# A minibinder against a CheX-like protein from Campylobacterales

The binder covered a largely helical surface on the chemotaxis phosphatase CheX-like domain-containing protein from Campylobacterales. On one side lay a run of leucines and a loop phenylalanine, bordered by acidic side chains. From there the surface continued along a helix bearing asparagine and glutamine, toward a neighboring strand.

Target sequence: MKEAVIQATENFCSTILCEVPQKASELGSYFYGSAIALIENEMEHTWYLFFEKKVLDEIALNLLFEENLCEEDLDDLLKEIANQIIGSAKVILEEKYPHNDYHLSVPEFMGNVATPFPIALQETQHYQIKNSTFVIAK

Starting binder, 67 residues: MSEEEKLKKEIEKLIKELKKLAKNKKASEETKKYIKKRLKMIGFGYNLDLMIYMLKKFIEKVKKAIQ

In silico complex, binder last:
Amino acid sequence: MKEAVIQATENFCSTILCEVPQKASELGSYFYGSAIALIENEMEHTWYLFFEKKVLDEIALNLLFEENLCEEDLDDLLKEIANQIIGSAKVILEEKYPHNDYHLSVPEFMGNVATPFPIALQETQHYQIKNSTFVIAK
Amino acid sequence: MSEEEKLKKEIEKLIKELKKLAKNKKASEETKKYIKKRLKMIGFGYNLDLMIYMLKKFIEKVKKAIQ
Repeated sequence: MKEAVIQATENFCSTILCEVPQKASELGSYFYGSAIALIENEMEHTWYLFFEKKVLDEIALNLLFEENLCEEDLDDLLKEIANQIIGSAKVILEEKYPHNDYHLSVPEFMGNVATPFPIALQETQHYQIKNSTFVIAK
Repeated sequence: MSEEEKLKKEIEKLIKELKKLAKNKKASEETKKYIKKRLKMIGFGYNLDLMIYMLKKFIEKVKKAIQ
């Protein structure tokens, strides 16, 4: 599952940002978060996505055609990012394991989240795009 | 018609609308660039209701910018 999420993340960044995300050595302090569950054969895997505002500003032009994000736009944007990244990972997994049953939950907005993250995370990927960071984790 | 088929049909309608906006004479080259990139993103995500909602918001903003 992790490998499919990594591939989906790289595909998302290359398509929408024209950037290959790099491994971050150092995270920013303030993120906006979302959560989405990918269910594999009745086993729930909750994925968390945390983005610094500057990354979200660049994504917003591509997904919403919006230059100025209000709180409602952040909610909508983070839910759609979760849907696209984890939804793409679901497609990759369905192609690789056609007999598995996959379901995607409705994404949830978590609001502003500071580091250290308040949730114990086991499979974390720290990404950097230009001078800003994001995290995708289980 | 199933609910999923109805949602996919709505997405096809929105794709056609975006393609028309990409050819609109009043749209700037930058606006056309963003429309073309947005069309590439439609194949991602599986919450079709959310996808439709977000596409409609994008289309509304593009139309406003073209005015």

The binder met this surface with its second and third helices and the loop between them. The structures and binding outcomes described here were all predictions, with no experimental measurements behind them. Each step made one or two swaps in the reference, meaning the best design up to that point, and was judged against it.

## Helix 2 and the connecting loop

Step 1 swapped binder Arg38 to Tyr, which, per the model, probably lowered affinity by a large margin. In helix 2, the arginine had rested against target Leu63 and hydrogen-bonded to its backbone. The variant could not be placed reliably on the target, so there were no new contacts to explain why tyrosine fared so poorly in the starting sequence.

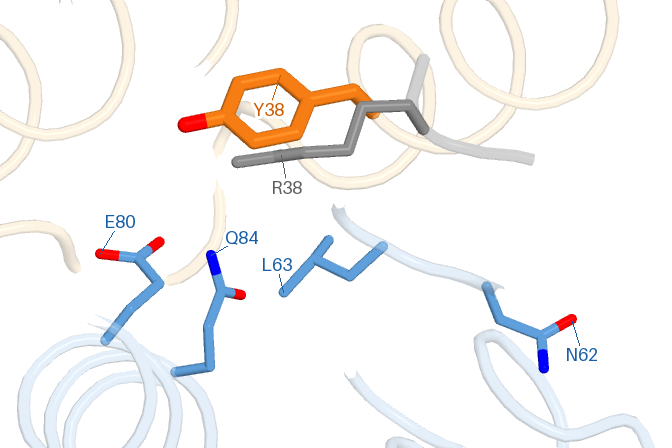
Binder Arg38 to Tyr, with the old side chain in gray, the new one in orange, and target Asn62, Leu63, Glu80 and Gln84 in blue. Only one of the repeated predictions is pictured each time, with dashes for its possible hydrogen bonds; the text follows the consensus of the predictions, so the two can differ.

Step 2 introduced Tyr34 to Lys and Tyr46 to Gly into the binder, and together they improved predicted binding. Tyr34 in helix 2 had covered target Leu61, Asn62 and Phe65, whereas lysine met only Phe65. In the loop, Tyr46 had lain on target Gly87 and Val91 with a backbone hydrogen bond to Asn83, and glycine merely brushed that area. Binder Lys37 also lost its hydrogen bonds to the target. These thinner contacts did not explain the gain, and neither swap could be credited alone. Both entered the reference.

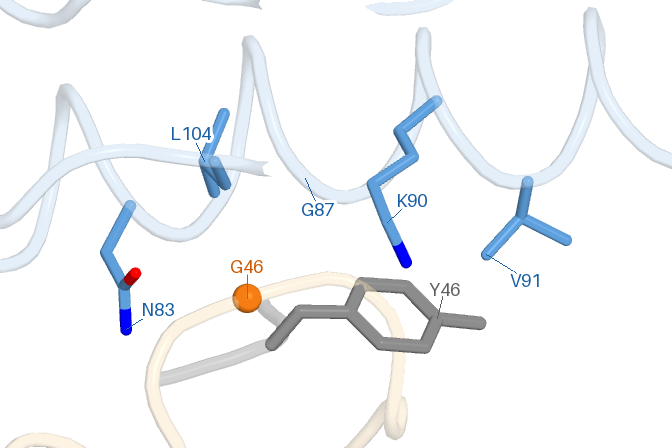
Binder Tyr46 to Gly beside target Asn83, Gly87, Lys90, Val91 and Leu104.

## The helices along the leucine patch and its acidic rim

In step 3, the computed outcome of binder Met54 to His was a loss of binding. The helix 3 methionine had fitted against target Leu64, Asp76 and Glu80. Histidine kept those neighbors and added hydrogen bonds to Glu80 and the Asp76 backbone, while binder Lys57 lost its salt bridge to target Asp73. Burying a polar group has a cost that new hydrogen bonds do not always repay, though the contacts left the cause uncertain. Met54 stayed.

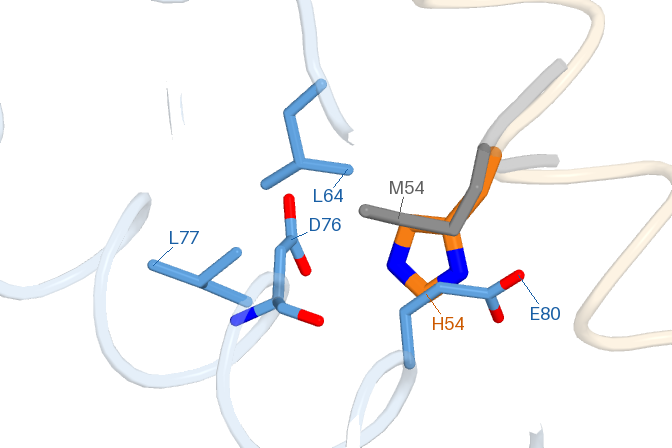
Binder Met54 to His among target Leu64, Asp76, Leu77 and Glu80.

Step 4 changed binder Lys61 to Arg, which probably boosted affinity, according to the model. Near the end of helix 3, lysine had touched target Phe65 and paired with Glu66. Arginine lay against both, hydrogen-bonded to the backbone of target Leu64 and formed a salt bridge with Asp73. Its broad guanidinium group could serve a carbonyl and a carboxylate at once, a plausible source of the gain. Elsewhere, binder Lys57 regained contact with target Leu64, and binder Arg38 lost a salt bridge to target Glu80. Arg61 was carried forward.

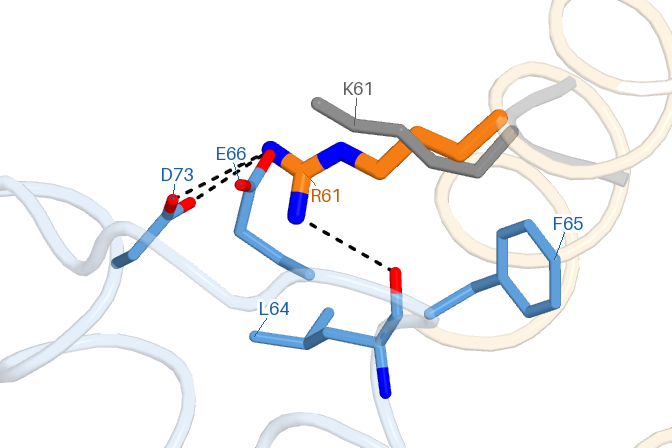
Binder Lys61 to Arg with target Leu64, Phe65, Glu66 and Asp73.

When introduced into the binder in step 5, Arg61 to Ile severely impaired predicted binding. Isoleucine made nonpolar contact with target Leu64 and Phe65 but could supply neither the backbone hydrogen bond nor the Asp73 salt bridge. Helix 2 picked up polar contacts, while binder Asn47 in the loop lost hydrogen bonds. Hydrophobic contact alone appeared insufficient at position 61.

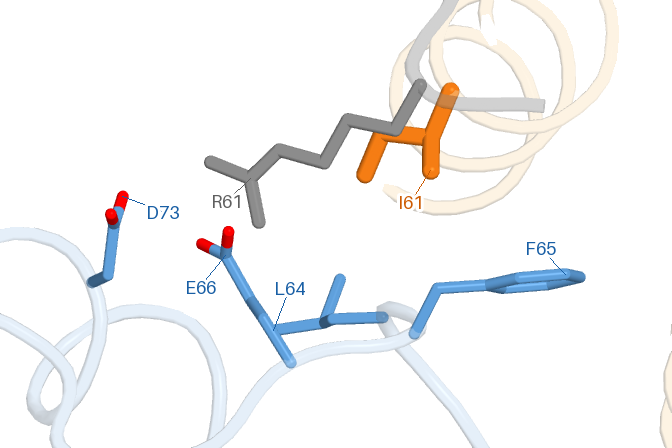
Binder Arg61 to Ile with target Leu64, Phe65, Glu66 and Asp73.

The modelled outcome of step 6, binder Arg61 to Trp, was a large loss. In place of arginine's polar network, tryptophan only grazed target Glu66, and the whole binder shifted. Binder Thr31 left target Phe65, and binder Met41 left target Phe12 and Thr15. The bulky, uncharged ring seemed unable to hold this end of the helix in position.

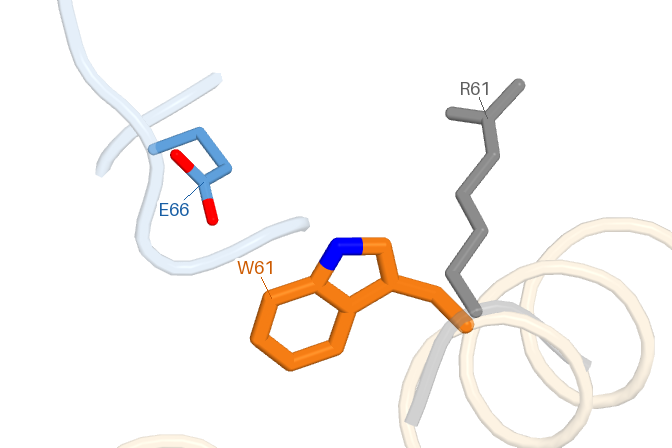
Binder Arg61 to Trp near target Glu66, with the reference binder overlaid on the variant's pose.

Step 7 swapped binder Lys34 to Gly, and per the model this probably left affinity about the same. In the reference, the lysine had leaned on target Leu61 and Phe65, whereas glycine made no lasting contact. The lysine side chain therefore seemed to contribute little, although this did not reveal which tyrosine replacement had mattered in step 2. Lys34 was retained.

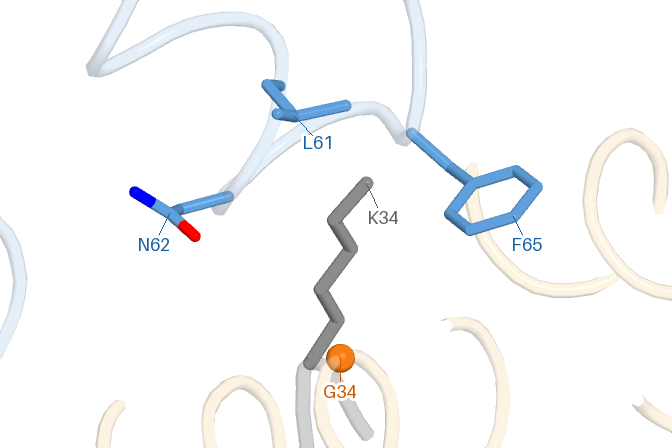
Binder Lys34 to Gly beside target Leu61, Asn62 and Phe65.

Introducing binder Arg61 to Phe in step 8 greatly weakened predicted binding. No dependable bound arrangement emerged, so the ring's contacts were unknown. Phenylalanine lacked both the charge and the hydrogen-bond donors that arginine had offered target Asp73 and Leu64, which probably counted against it.

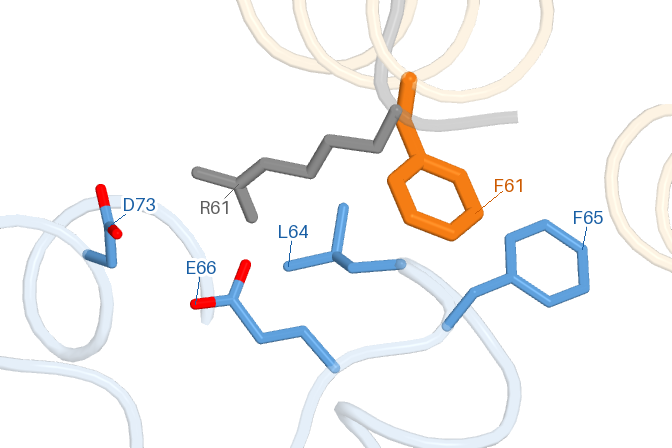
Binder Arg61 to Phe with target Leu64, Phe65, Glu66 and Asp73.

Step 9 combined binder Met54 to Lys with Arg61 to Tyr, and the computed result was a large loss. The model found no trustworthy placement for this variant. The pair put a charge where methionine had met target Leu64, Asp76 and Glu80, and removed the charge facing Asp73. The other aromatic swaps at position 61 made tyrosine a reasonable suspect, but the effect of lysine could not be separated.

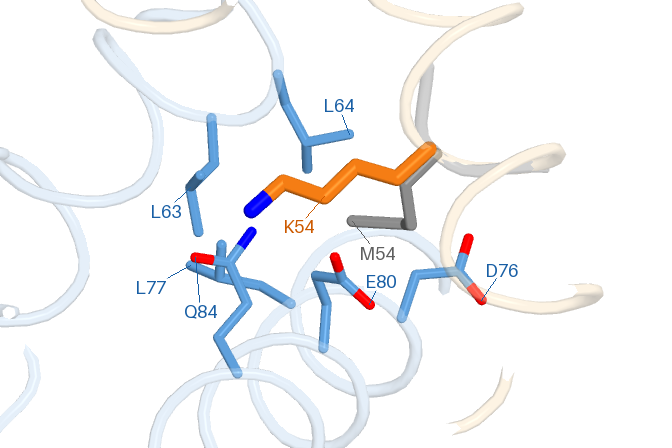
Binder Met54 to Lys, with the variant overlaid on the reference pose near target Leu63, Leu64, Asp76, Leu77, Glu80 and Gln84.

In step 10, binder Phe58 to Val probably lowered affinity, by the model's estimate. The helix 3 ring had spanned target Leu63, Leu64 and Phe65, but valine reached only Phe65. Binder Thr31 also lost its contact with target Phe65, and several polar contacts rearranged. The short, branched side chain apparently left the hydrophobic patch underfilled, and Phe58 stayed.

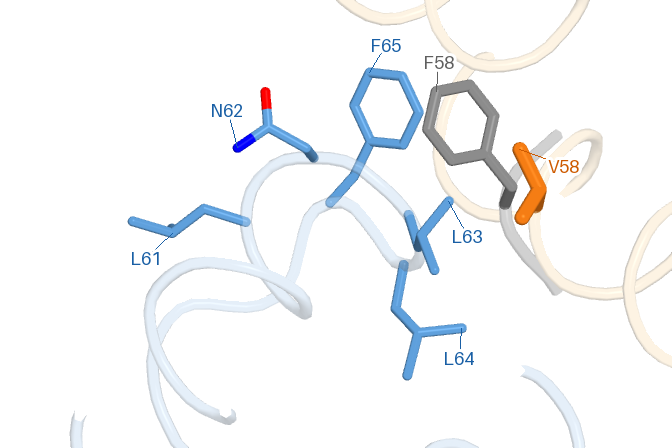
Binder Phe58 to Val beside target Leu61, Asn62, Leu63, Leu64 and Phe65.

Introduced together in step 11, binder Met54 to Gln and Arg61 to Lys impaired predicted binding. Glutamine touched target Glu80 and hydrogen-bonded to the Asp76 backbone, but gave up methionine's contact with Leu64. Lysine touched target Leu64 and paired with Glu66, without arginine's backbone hydrogen bond or its bridge to Asp73. Reversing step 4 could have accounted for the decline, so glutamine's own effect remained open. Neither swap was kept.

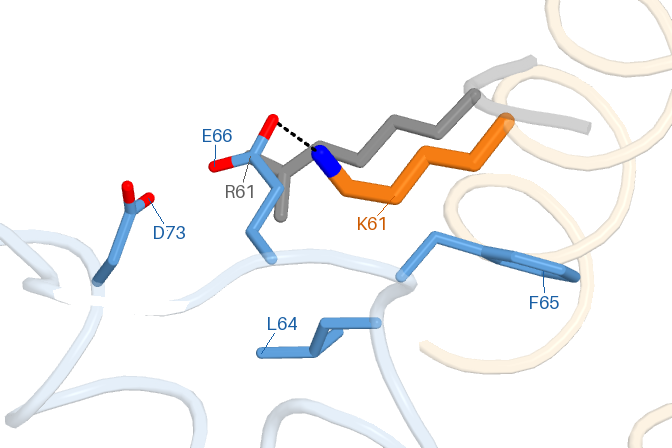
Binder Arg61 to Lys with target Leu64, Phe65, Glu66 and Asp73.

## The loop and the middle of the interface

For step 12, binder Gly45 to Ser, the expected effect on target engagement was a loss. The loop glycine had made a backbone hydrogen bond to target Lys90. Serine lost it and only skimmed target Gly87, Ser88 and Val91, while binder Leu50 came away from target Pro107. Glycine may have allowed a backbone shape or close approach that even a small side chain hindered, and it remained in the reference.

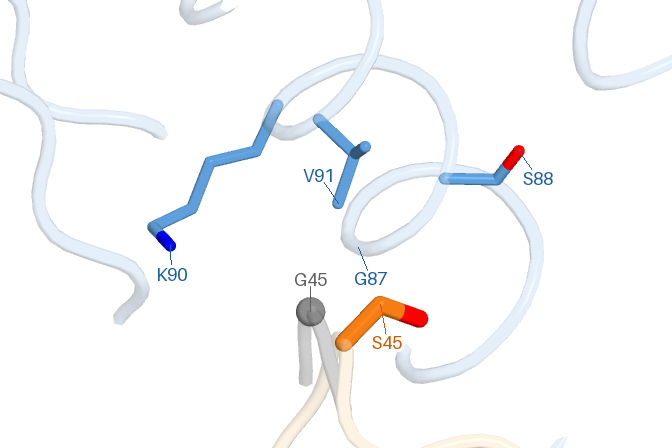
Binder Gly45 to Ser near target Gly87, Ser88, Lys90 and Val91.

Step 13 swapped binder Arg38 to Tyr, and per the model this probably raised affinity. Tyrosine stayed against target Leu63 without arginine's hydrogen bond to its backbone. Nearby, binder Lys34 gained a hydrogen bond to the target Leu61 backbone, and binder Lys37 gained one to target Asn62, although binder Met41 and Asn47 lost some contacts. Helix 2 may have settled more favorably along the leucine patch. The swap was the same as in step 1, but the binder now carried Lys34, Gly46 and Arg61, so its effect evidently depended on that background. Tyr38 joined the reference.

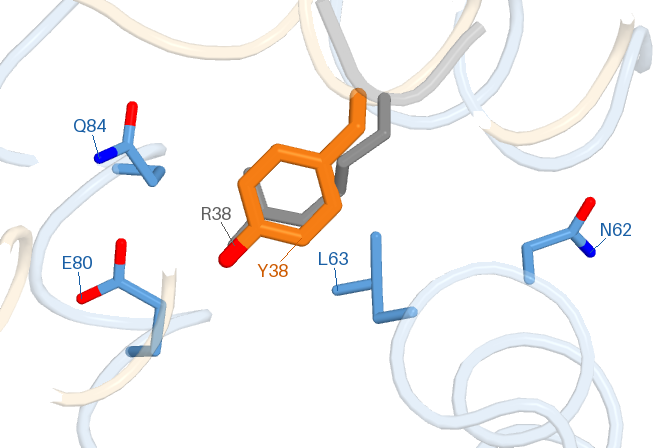
Binder Arg38 to Tyr with target Asn62, Leu63, Glu80 and Gln84.

When introduced into this binder in step 14, Met54 to His had little effect on predicted binding. Both side chains lay against target Asp76 and Glu80. Binder Tyr38 gained a hydrogen bond to target Glu80, while binder Lys57 and Arg61 lost salt bridges to target Asp73 and Glu66, respectively. The tyrosine contact, unavailable in step 3, may have offset those losses. The reference kept methionine.

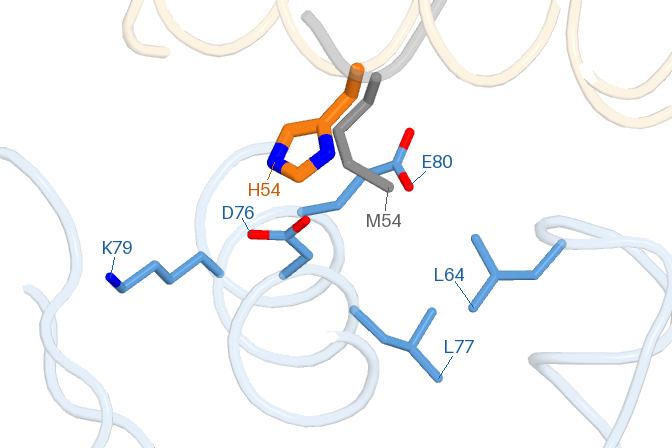
Binder Met54 to His among target Leu64, Asp76, Leu77, Lys79 and Glu80.

The computed outcome of step 15, binder Gly43 to Asn, was essentially no change. This loop glycine had hydrogen-bonded through its backbone to target Gln84. Asparagine bonded to both the backbone and side chain of Gln84 and touched Ser88. The position seemed to have room for a side chain, but the added polar contacts perhaps only replaced bonds to water. The swap was not adopted.

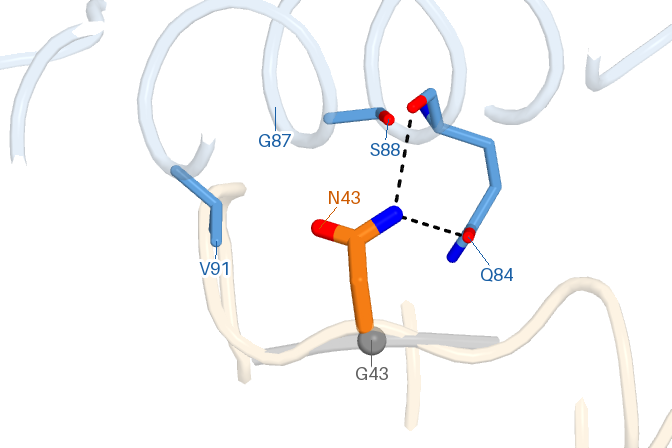
Binder Gly43 to Asn near target Gln84, Gly87, Ser88 and Val91.

Step 16 changed binder Lys40 to Ala, which the model suggested would probably not alter affinity. The helix 2 lysine had rested on target Thr15, which alanine scarcely reached. That contact appeared dispensable, and the reference stood unchanged.

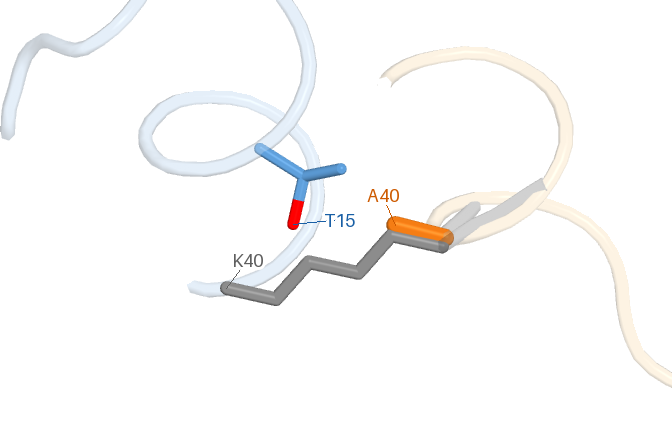
Binder Lys40 to Ala beside target Thr15.

Introduced in step 17, binder Leu50 to Ala sharply impaired predicted binding. Early in helix 3, leucine had nestled among target Lys79, Asn83 and Pro107. Alanine made only glancing contact with target Glu80 and Asn83, and binder Lys57 lost touch with target Leu64. Leucine probably filled a recess formed by the proline ring and the carbon portions of its polar neighbors, a space too large for a methyl group. Leu50 stayed.

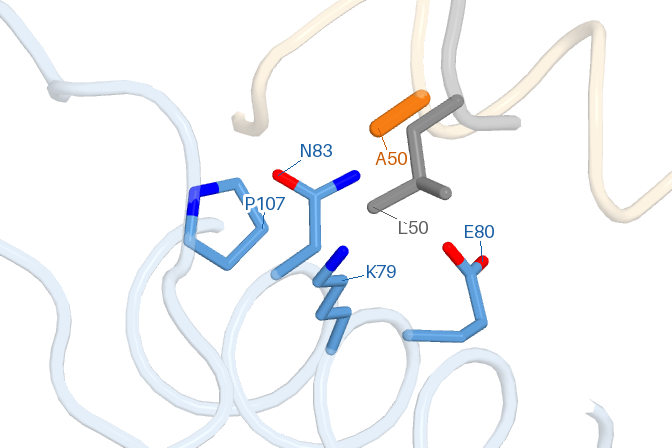
Binder Leu50 to Ala among target Lys79, Glu80, Asn83 and Pro107.

Step 18 paired binder Lys9 to Ala with Met54 to His, and the predicted outcome was no appreciable change. Position 9, in helix 1, had no persistent target contact with either side chain. Histidine kept methionine's contact with target Glu80 and hydrogen-bonded to the Asp76 backbone. The surrounding gains and losses matched step 14, suggesting that the helix 1 swap added little. Neither was carried forward.

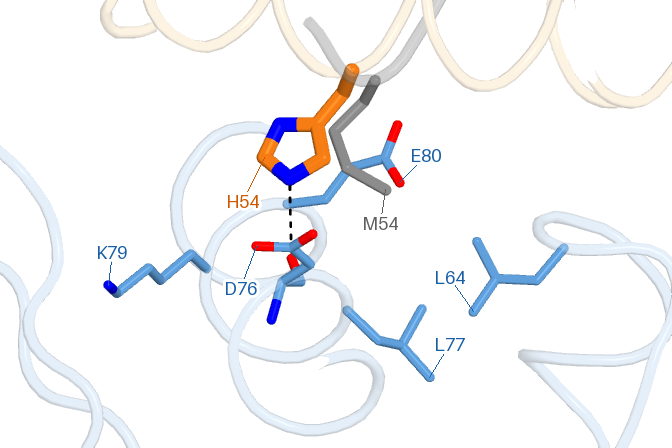
Binder Met54 to His with target Leu64, Asp76, Leu77, Lys79 and Glu80.

## The interface as a whole

The best design was the reference established in step 13, carrying Tyr34 to Lys, Arg38 to Tyr, Tyr46 to Gly and Lys61 to Arg. It was predicted to bind far better than the starting design, and its interface was modelled with confidence.

Final binder: MSEEEKLKKEIEKLIKELKKLAKNKKASEETKKKIKKYLKMIGFGGNLDLMIYMLKKFIERVKKAIQ

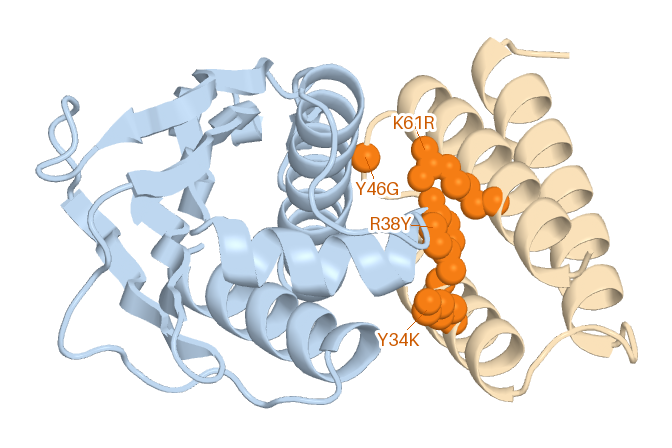
The final complex, with the target in pale blue, the binder in pale orange and side chains that differ from the start as orange spheres.

The predictions favored a binder anchored through helix 3, with substantial hydrophobic side chains at Leu50, beside target Pro107, and at Phe58, over target Leu63 and Phe65. At position 61 they favored arginine, which reached both the acidic rim and the target Leu64 backbone. Binder Met41, Tyr53 and Lys57 also lined the interface, but were never swapped.

Elsewhere in the binder, the predictions preferred glycine at 45 and the Lys34 and Gly46 pair over the original tyrosines. Tyr38 helped only in the background containing that pair and Arg61. Methionine was never bettered at 54, though histidine matched it once Tyr38 was present. Positions 9, 40 and 43 tolerated the swaps tried, as did 34 with glycine. The changes to avoid, by these predictions, were shrinking Leu50 or Phe58, adding a side chain at Gly45, and replacing Arg61 with an aliphatic or aromatic residue.